The target is an AsnC/Lrp ligand binding domain-containing transcription regulator from the TACK group of archaea, and the sequence shown may be a single domain of it. The site consists mainly of a helix, a short loop and the β-strand that follows.

Target sequence: MSIAFVLLNAELGAEGELLNQVKSIEHVKYVYVLYGAYDLVVKIEAPDSETLKKTISGQIRQLKNVRSTLTMTVIE

The binder is a nanobody, which starts as: EVQLVESGGGLVQAGGSLRLSCAASGRTSSIDTTGWFRQAPGKERTFVARISGSGSSTYYADSVKGRFTISRDNAKNTVYLQMNSLKPEDTAIYYCAAVVRLAPGIYRWYWGQGTQVTVSS

Modelled complex:
Amino acid sequence: MSIAFVLLNAELGAEGELLNQVKSIEHVKYVYVLYGAYDLVVKIEAPDSETLKKTISGQIRQLKNVRSTLTMTVIE
Amino acid sequence: EVQLVESGGGLVQAGGSLRLSCAASGRTSSIDTTGWFRQAPGKERTFVARISGSGSSTYYADSVKGRFTISRDNAKNTVYLQMNSLKPEDTAIYYCAAVVRLAPGIYRWYWGQGTQVTVSS
Repeated sequence: MSIAFVLLNAELGAEGELLNQVKSIEHVKYVYVLYGAYDLVVKIEAPDSETLKKTISGQIRQLKNVRSTLTMTVIE
Repeated sequence: EVQLVESGGGLVQAGGSLRLSCAASGRTSSIDTTGWFRQAPGKERTFVARISGSGSSTYYADSVKGRFTISRDNAKNTVYLQMNSLKPEDTAIYYCAAVVRLAPGIYRWYWGQGTQVTVSS
């Protein structure tokens, strides 16, 4: 089990749309809507580190309304 | 807490149809969205379709658009995936997922155990 928290910033005015797009991403466990430097934090629980990396790089970072991300991988 | 049970999977010939069911129990009034994902052998789990808790909003992956229909029966707390014109590439384990709004700004995903769909040529 590999876990990461990904902080997301949406494109201007697209925070609600970004939340909806996350509903189409696999391995998501929680989403928190934030105030401050980031708009969302997404908890991802993948079966292994390769799947975790593919989810972040291949799915989350490819979302249309993502302006920036910061990934924090949980130490084993 | 929400529990999800999928049913309706099986073996079908190409061009055929199946209807999957996702029955929800527990705190179902808090379900914001229910969806289907699938995982083909050796591939990543991918999105198929989702429907809002009210049933008024649906969204489909391009690969299934026009062939699959997601629907909801709120009296039974059940979401359906009608799969028509099935192709061998639709072969996968199909997972139901529910997005539950626990509180303002806090969402949790619950996942079912999956049901196998096999489409033979």

Residues are numbered sequentially along each chain, not by an antibody scheme. All structures are computed, and each effect on binding is a judgment from a prediction model's scoring of the interface, not a measurement.

In the starting model, the binder's CDR3 loop runs alongside the strand, with G105, Y107 and W109 forming backbone hydrogen bonds to target V33, V31 and K29. Binder D32, T33 and R50 meet the helix around target K23 and S24, while framework residues cover the loop and reach target K54. Each design is made from, and compared with, the best so far, called the parent.

Q: How does the design with D32E in CDR1 and L102Y in CDR3 fare?

A: It scores far below the parent. There, D32 forms a salt bridge with target K23, and L102 only grazes target Y30. With both side chains enlarged, the model cannot place the binder reliably, and this design alone cannot divide the blame.

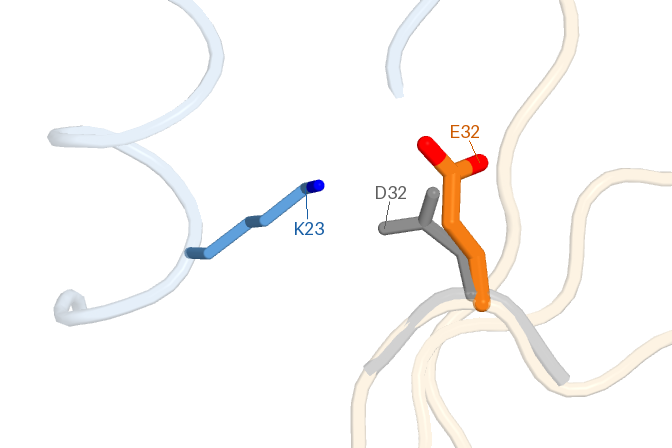
Binder D32E beside target K23, with the old side chain in gray, the new one in orange and the target in blue. These views use one predicted model apiece and draw its polar contacts as dashes; the text counts only contacts that most of the models share.

Q: What do the conservative CDR3 mutations I106L and R108K do together?

A: They are predicted to impair binding. L106 rests against target Y32 as isoleucine does, and K108 keeps arginine's hydrogen bond and contact with target Y30. The close approach of like charges at target K29 disappears, but so does binder W111's hydrogen bond to the backbone of target V28. That loss may contribute, though neither mutation is isolated.

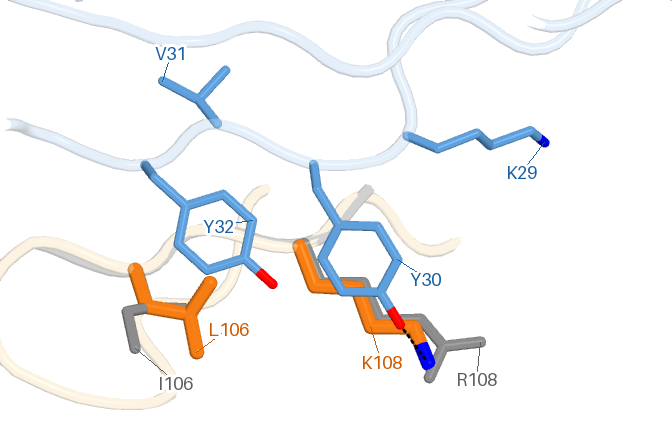
R108K and I106L with target K29, Y30, V31 and Y32.

Q: What happens with I106D in CDR3?

A: The design scores far below the parent. I106 lies against the ring of target Y32, whereas the aspartate version has no dependable binding geometry. A short, charged side chain is probably a poor substitute for that hydrophobic contact.

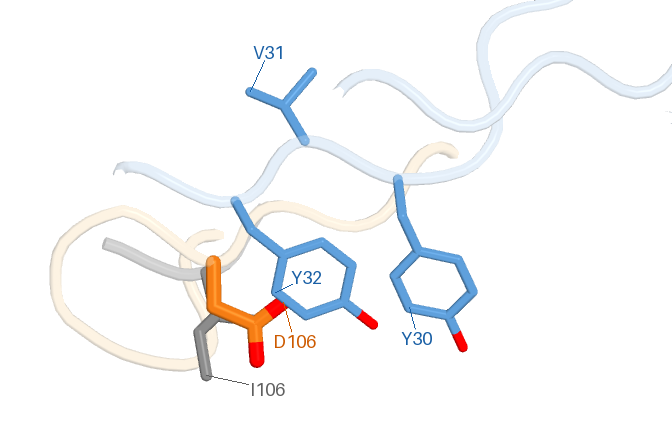
I106D overlaid on the parent's pose, near target Y30, V31 and Y32.

Q: How does D32E perform by itself?

A: It scores below the parent. The charge is unchanged, yet the salt bridge to target K23 dwindles to a glancing contact. That lysine also loses its contact with binder R50 and gains one with binder V99. The extra methylene seems to disturb the fit around it.

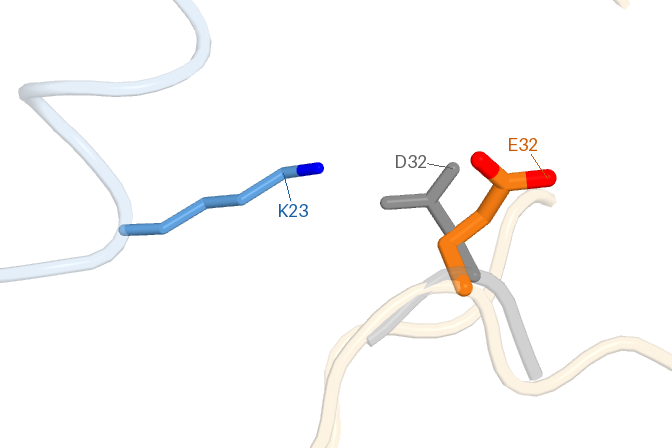
D32E next to target K23.

Q: What follows from G105I in CDR3?

A: Predicted binding is greatly impaired. G105 makes a backbone hydrogen bond with target V33, and with isoleucine the model finds no convincing complex. A bulky, β-branched side chain may be hard to accommodate where the backbones meet.

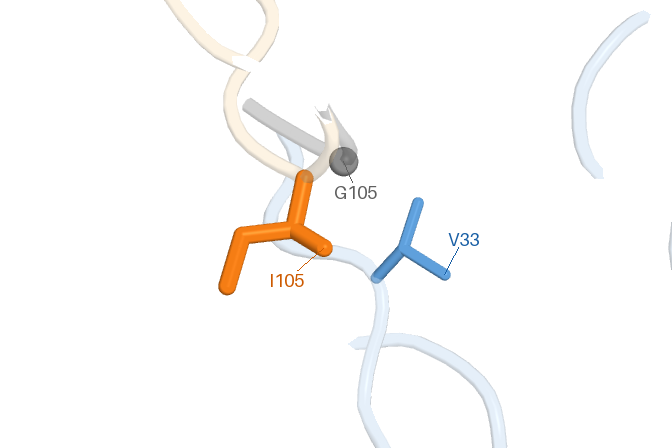
G105I beside target V33.

Q: Where does Y107K, also in CDR3, land?

A: Far below the parent. Y107 leans on target L19 while its backbone pairs with target V31, and the lysine design cannot be positioned with confidence. A charged group likely suits this nonpolar patch poorly.

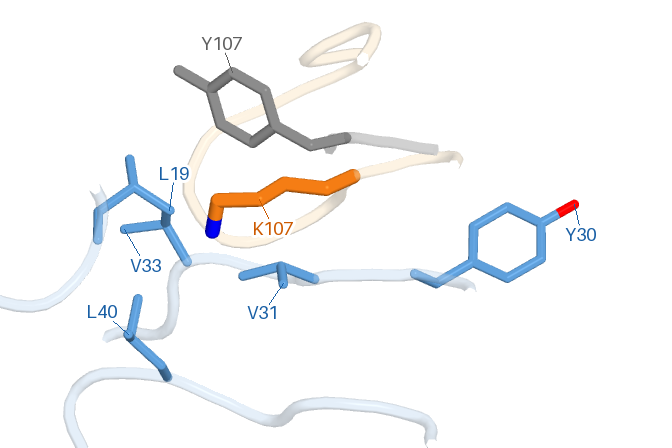
Y107K overlaid on the parent's pose, with target L19, Y30, V31, V33 and L40.

Q: What is the effect of combining D32Y and T33S in CDR1?

A: The pair is predicted to impair binding severely. Both parent residues engage target K23, D32 through its charge and T33 through a hydrogen bond and close contact. Tyrosine removes the charge and serine removes a methyl group. Either could matter, and the resulting complex is too uncertain to tell.

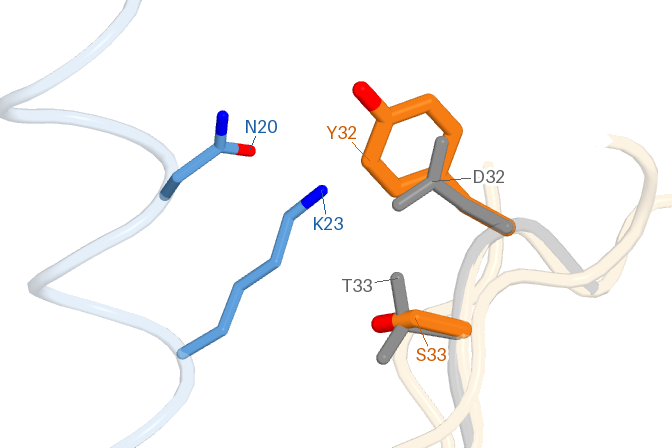
D32Y and T33S on the parent's pose, near target N20 and K23.

Q: And the single CDR1 mutation T33Y?

A: This scores far below the parent. Compact threonine fits against target K23, while tyrosine leaves the binder without a reliable placement. Both carry a hydroxyl, so size and reach are the likelier problems.

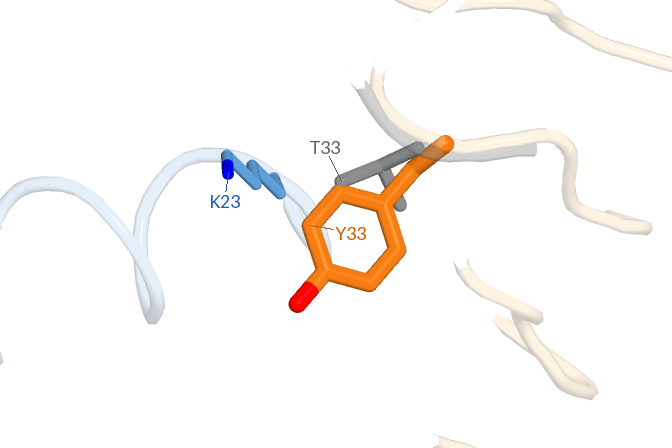
T33Y alongside target K23.

Q: How do Y59I in CDR2 and G105S in CDR3 fare together?

A: They score above the parent, and both are carried forward. Y59 only brushes target S24, and I59 has no consistent target contact. S105 retains the backbone hydrogen bond to target V33 and now also nestles against that residue. A small side chain may add contact without crowding the backbones, but the gain cannot be assigned to either mutation alone.

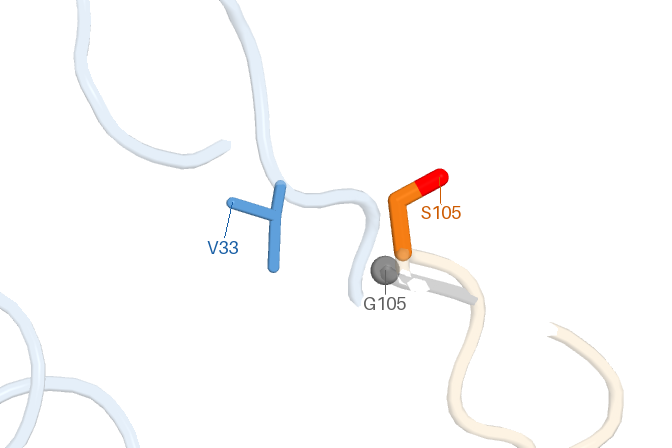
G105S beside target V33.

Q: What does Y107N do in CDR3 of this new parent?

A: It is predicted to impair binding greatly. Tyrosine's contacts with target L19 and V31 give way to an uncertain complex. Asparagine is small and polar, so, taken with the lysine result, this suggests that the position needs hydrophobic surface.

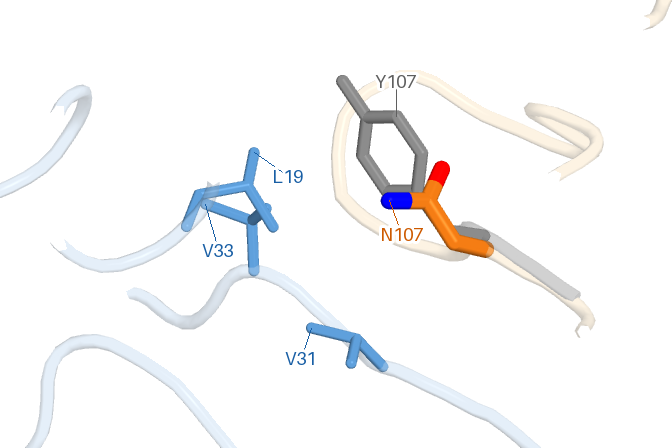
Y107N on the parent's pose, with target L19, V31 and V33.

Q: How does the CDR3 mutation W109I compare?

A: The design falls far below the parent. W109 spans helix and strand, touching target V22, K23, V28, K29, Y30 and V31, and its backbone bonds to target K29. No trustworthy arrangement emerges with isoleucine, which is hydrophobic but presumably too small to replace the broad indole ring.

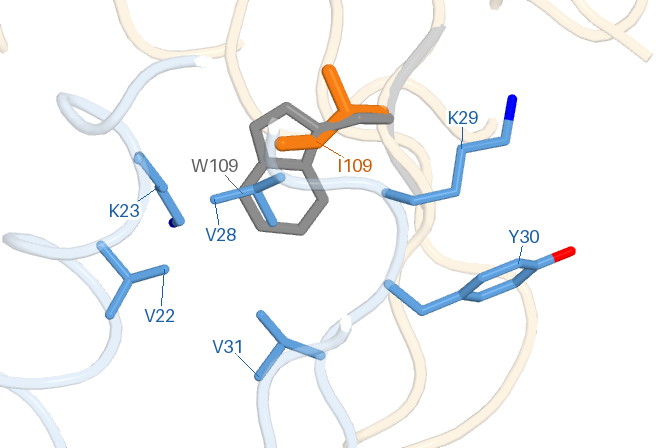
W109I on the parent's pose, among target V22, K23 and V28 through V31.

Q: What if R50L in CDR2 accompanies W109I?

A: The score is again far below the parent's. In the current parent, R50 hydrogen-bonds to target S24 and the backbone of target N20, and lies along target K23. Leucine's side chain cannot make those bonds, and the binder's position is unresolved. Since W109I is so damaging alone, this says little about R50L.

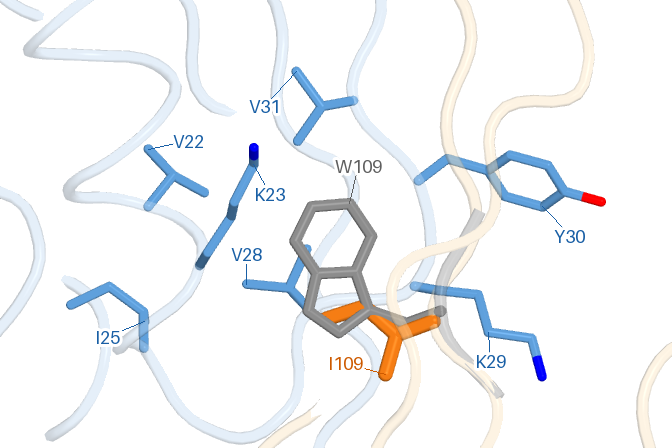
W109I on the parent's pose, with target V22, K23, I25 and V28 through V31.

Q: What is predicted for R50K alone?

A: A large impairment of binding. Arginine's links to target N20, K23 and S24 have no reliable counterpart in the lysine model. Positive charge is evidently not enough, perhaps because arginine's branched guanidinium group can bridge acceptors that a single amine cannot.

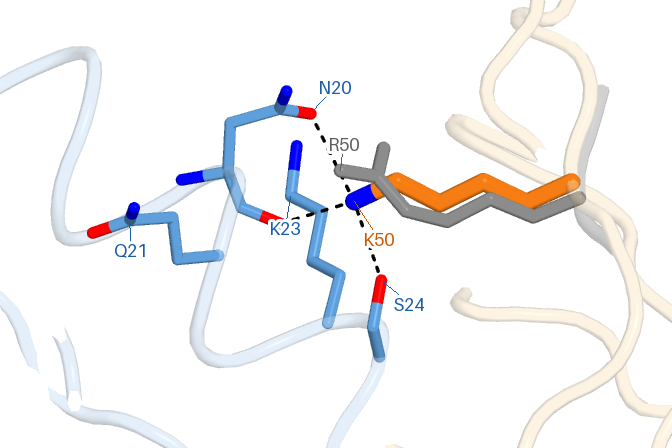
R50K facing target N20, Q21, K23 and S24.

Q: How does S30N in CDR1 affect the design?

A: It is predicted to improve binding and joins the parent. Neither serine nor asparagine makes a sustained contact with the target here. Elsewhere, binder R50 gains a further hydrogen bond and close contact with target N20. The effect may be indirect, but the contacts do not show how it arises.

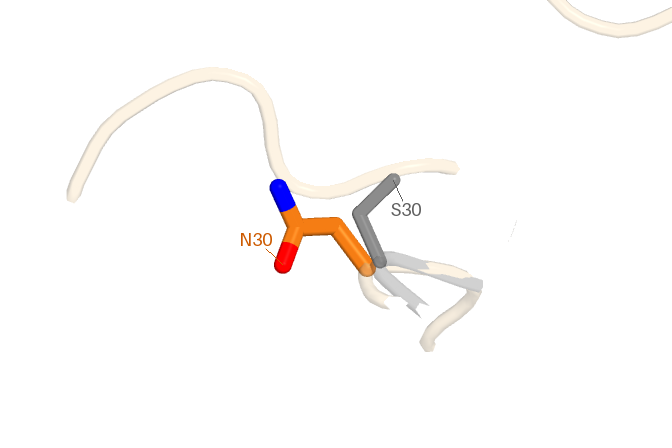
S30N, with no target residue near enough to be drawn.

Q: What comes of pairing D32W in CDR1 with I106L in CDR3?

A: The design scores far below the parent. D32 pairs with target K23 and I106 touches target Y32, but the mutant cannot be placed with any certainty. Trading a salt bridge for a large neutral ring is a plausible cause, although I106L may contribute.

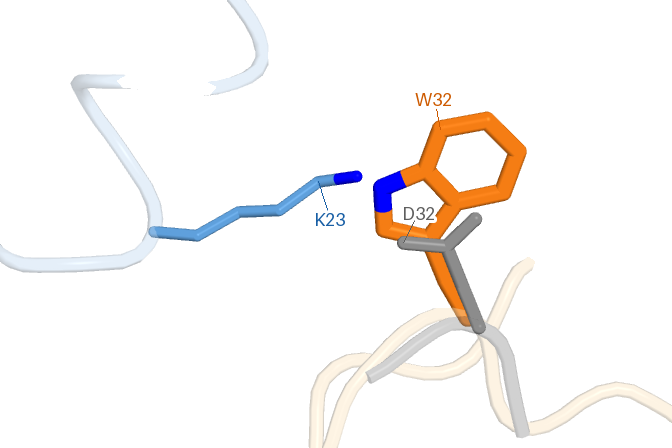
D32W overlaid on the parent's pose, beside target K23.

Q: Where does R108W in CDR3 land?

A: Above the parent, which it replaces. R108 hydrogen-bonds to target Y30 and rests against it, but holds a positive charge near target K29. W108 gives up the hydrogen bond and lies against both residues. Relief of repulsion may help, along with a flat ring that suits the tyrosine and the lysine's hydrocarbon stem. The earlier R108K design also loses the close charge pairing, yet scores lower with I106L present, so the ring itself may matter.

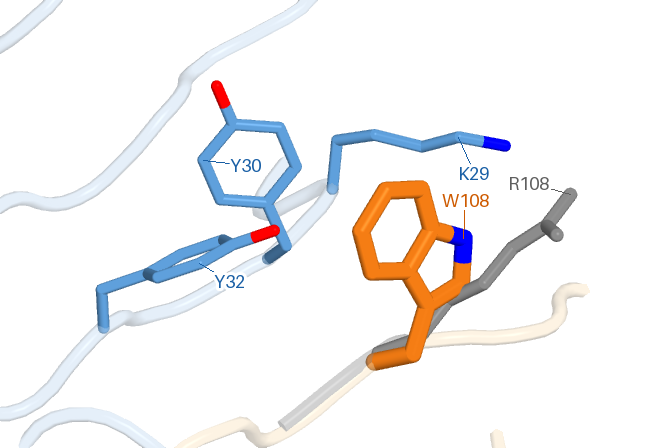
R108W with target K29, Y30 and Y32.

Q: What do V99G and Y107F, both in CDR3, do together?

A: They are predicted to impair binding sharply. In the parent, V99 makes only slight contact with target K23, while Y107 meets target L19 and V31. The mutant gives no dependable complex. Glycine could loosen the base of the loop, or the tyrosine hydroxyl could matter, and this design cannot separate the two.

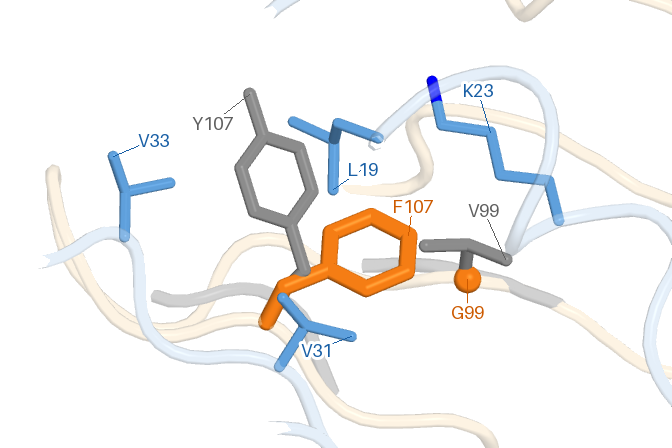
Y107F and V99G on the parent's pose, with target L19, K23, V31 and V33.

Q: How does Y107L fare?

A: It scores below the parent. Leucine preserves the contact with target L19 and the backbone bond to target V31, although binder T33 no longer rests against target K23. The penalty is milder than with lysine or asparagine, suggesting that a hydrophobic side chain does part of tyrosine's job.

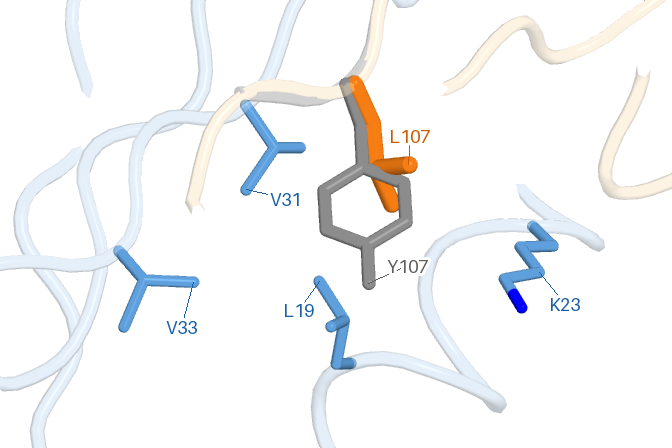
Y107L near target L19, K23, V31 and V33.

Q: What happens when S105G and W108R restore the starting CDR3?

A: The design scores far below the parent, which is kept. G105 retains the backbone bond to target V33 but loses serine's additional contact. R108 recovers its hydrogen bond to target Y30, but again brings like charge near target K29 in place of tryptophan's snug fit. This supports S105 and W108 as a pair without showing the share of each.

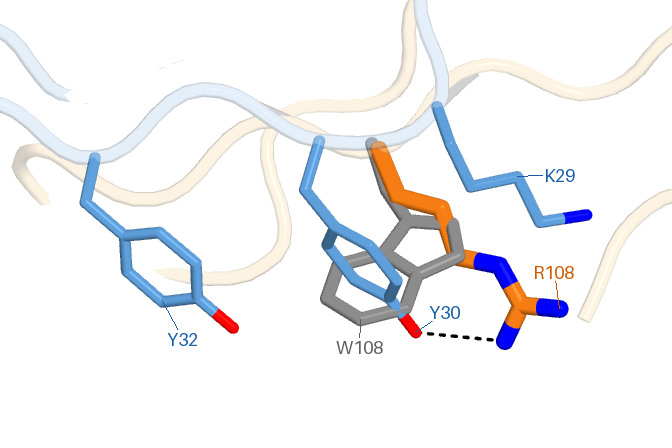
W108R with target K29, Y30 and Y32.

The best design overall carries S30N, Y59I, G105S and R108W. It scores far above the starting nanobody, and its interface is predicted with confidence.

Final sequence: EVQLVESGGGLVQAGGSLRLSCAASGRTSNIDTTGWFRQAPGKERTFVARISGSGSSTIYADSVKGRFTISRDNAKNTVYLQMNSLKPEDTAIYYCAAVVRLAPSIYWWYWGQGTQVTVSS

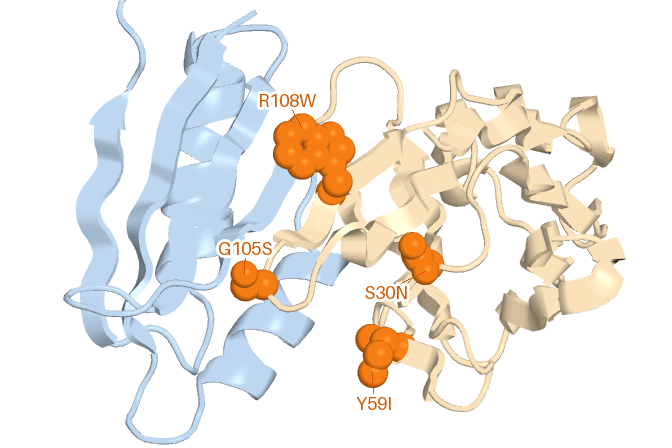
The whole final complex, with the target in pale blue, the binder in pale orange and the side chains that differ from the start as orange spheres.

For this target, the predictions favor a CDR3 that pairs its backbone with target K29, V31 and V33 and covers the surrounding surface with largely nonpolar side chains. On the binder, that means tryptophan at 109 to span helix and strand, tyrosine at 107 against target L19, and isoleucine at 106 against target Y32. Binder position 108 favors tryptophan over arginine beside target K29 and Y30. Position 105 appears to need a small residue, with serine favored in combination with I59.

Along the helix, the predictions favor keeping binder D32 and T33 around target K23, and R50 for its hydrogen bonds to target N20 and S24. Binder N30 helps without a lasting contact of its own. Framework residues F37, R45, F47 and W111 cover target S24 through V28, and binder E44 reaches target T51 and K54, though no mutation tests these positions.

The changes to avoid in the binder are aspartate at 106, lysine or asparagine at 107, bulky replacements at 33 or 105, and loss of the ring at 109. Even D32E and R50K, which preserve charge, are predicted to impair binding, so side-chain length and shape appear to matter along with charge at this site.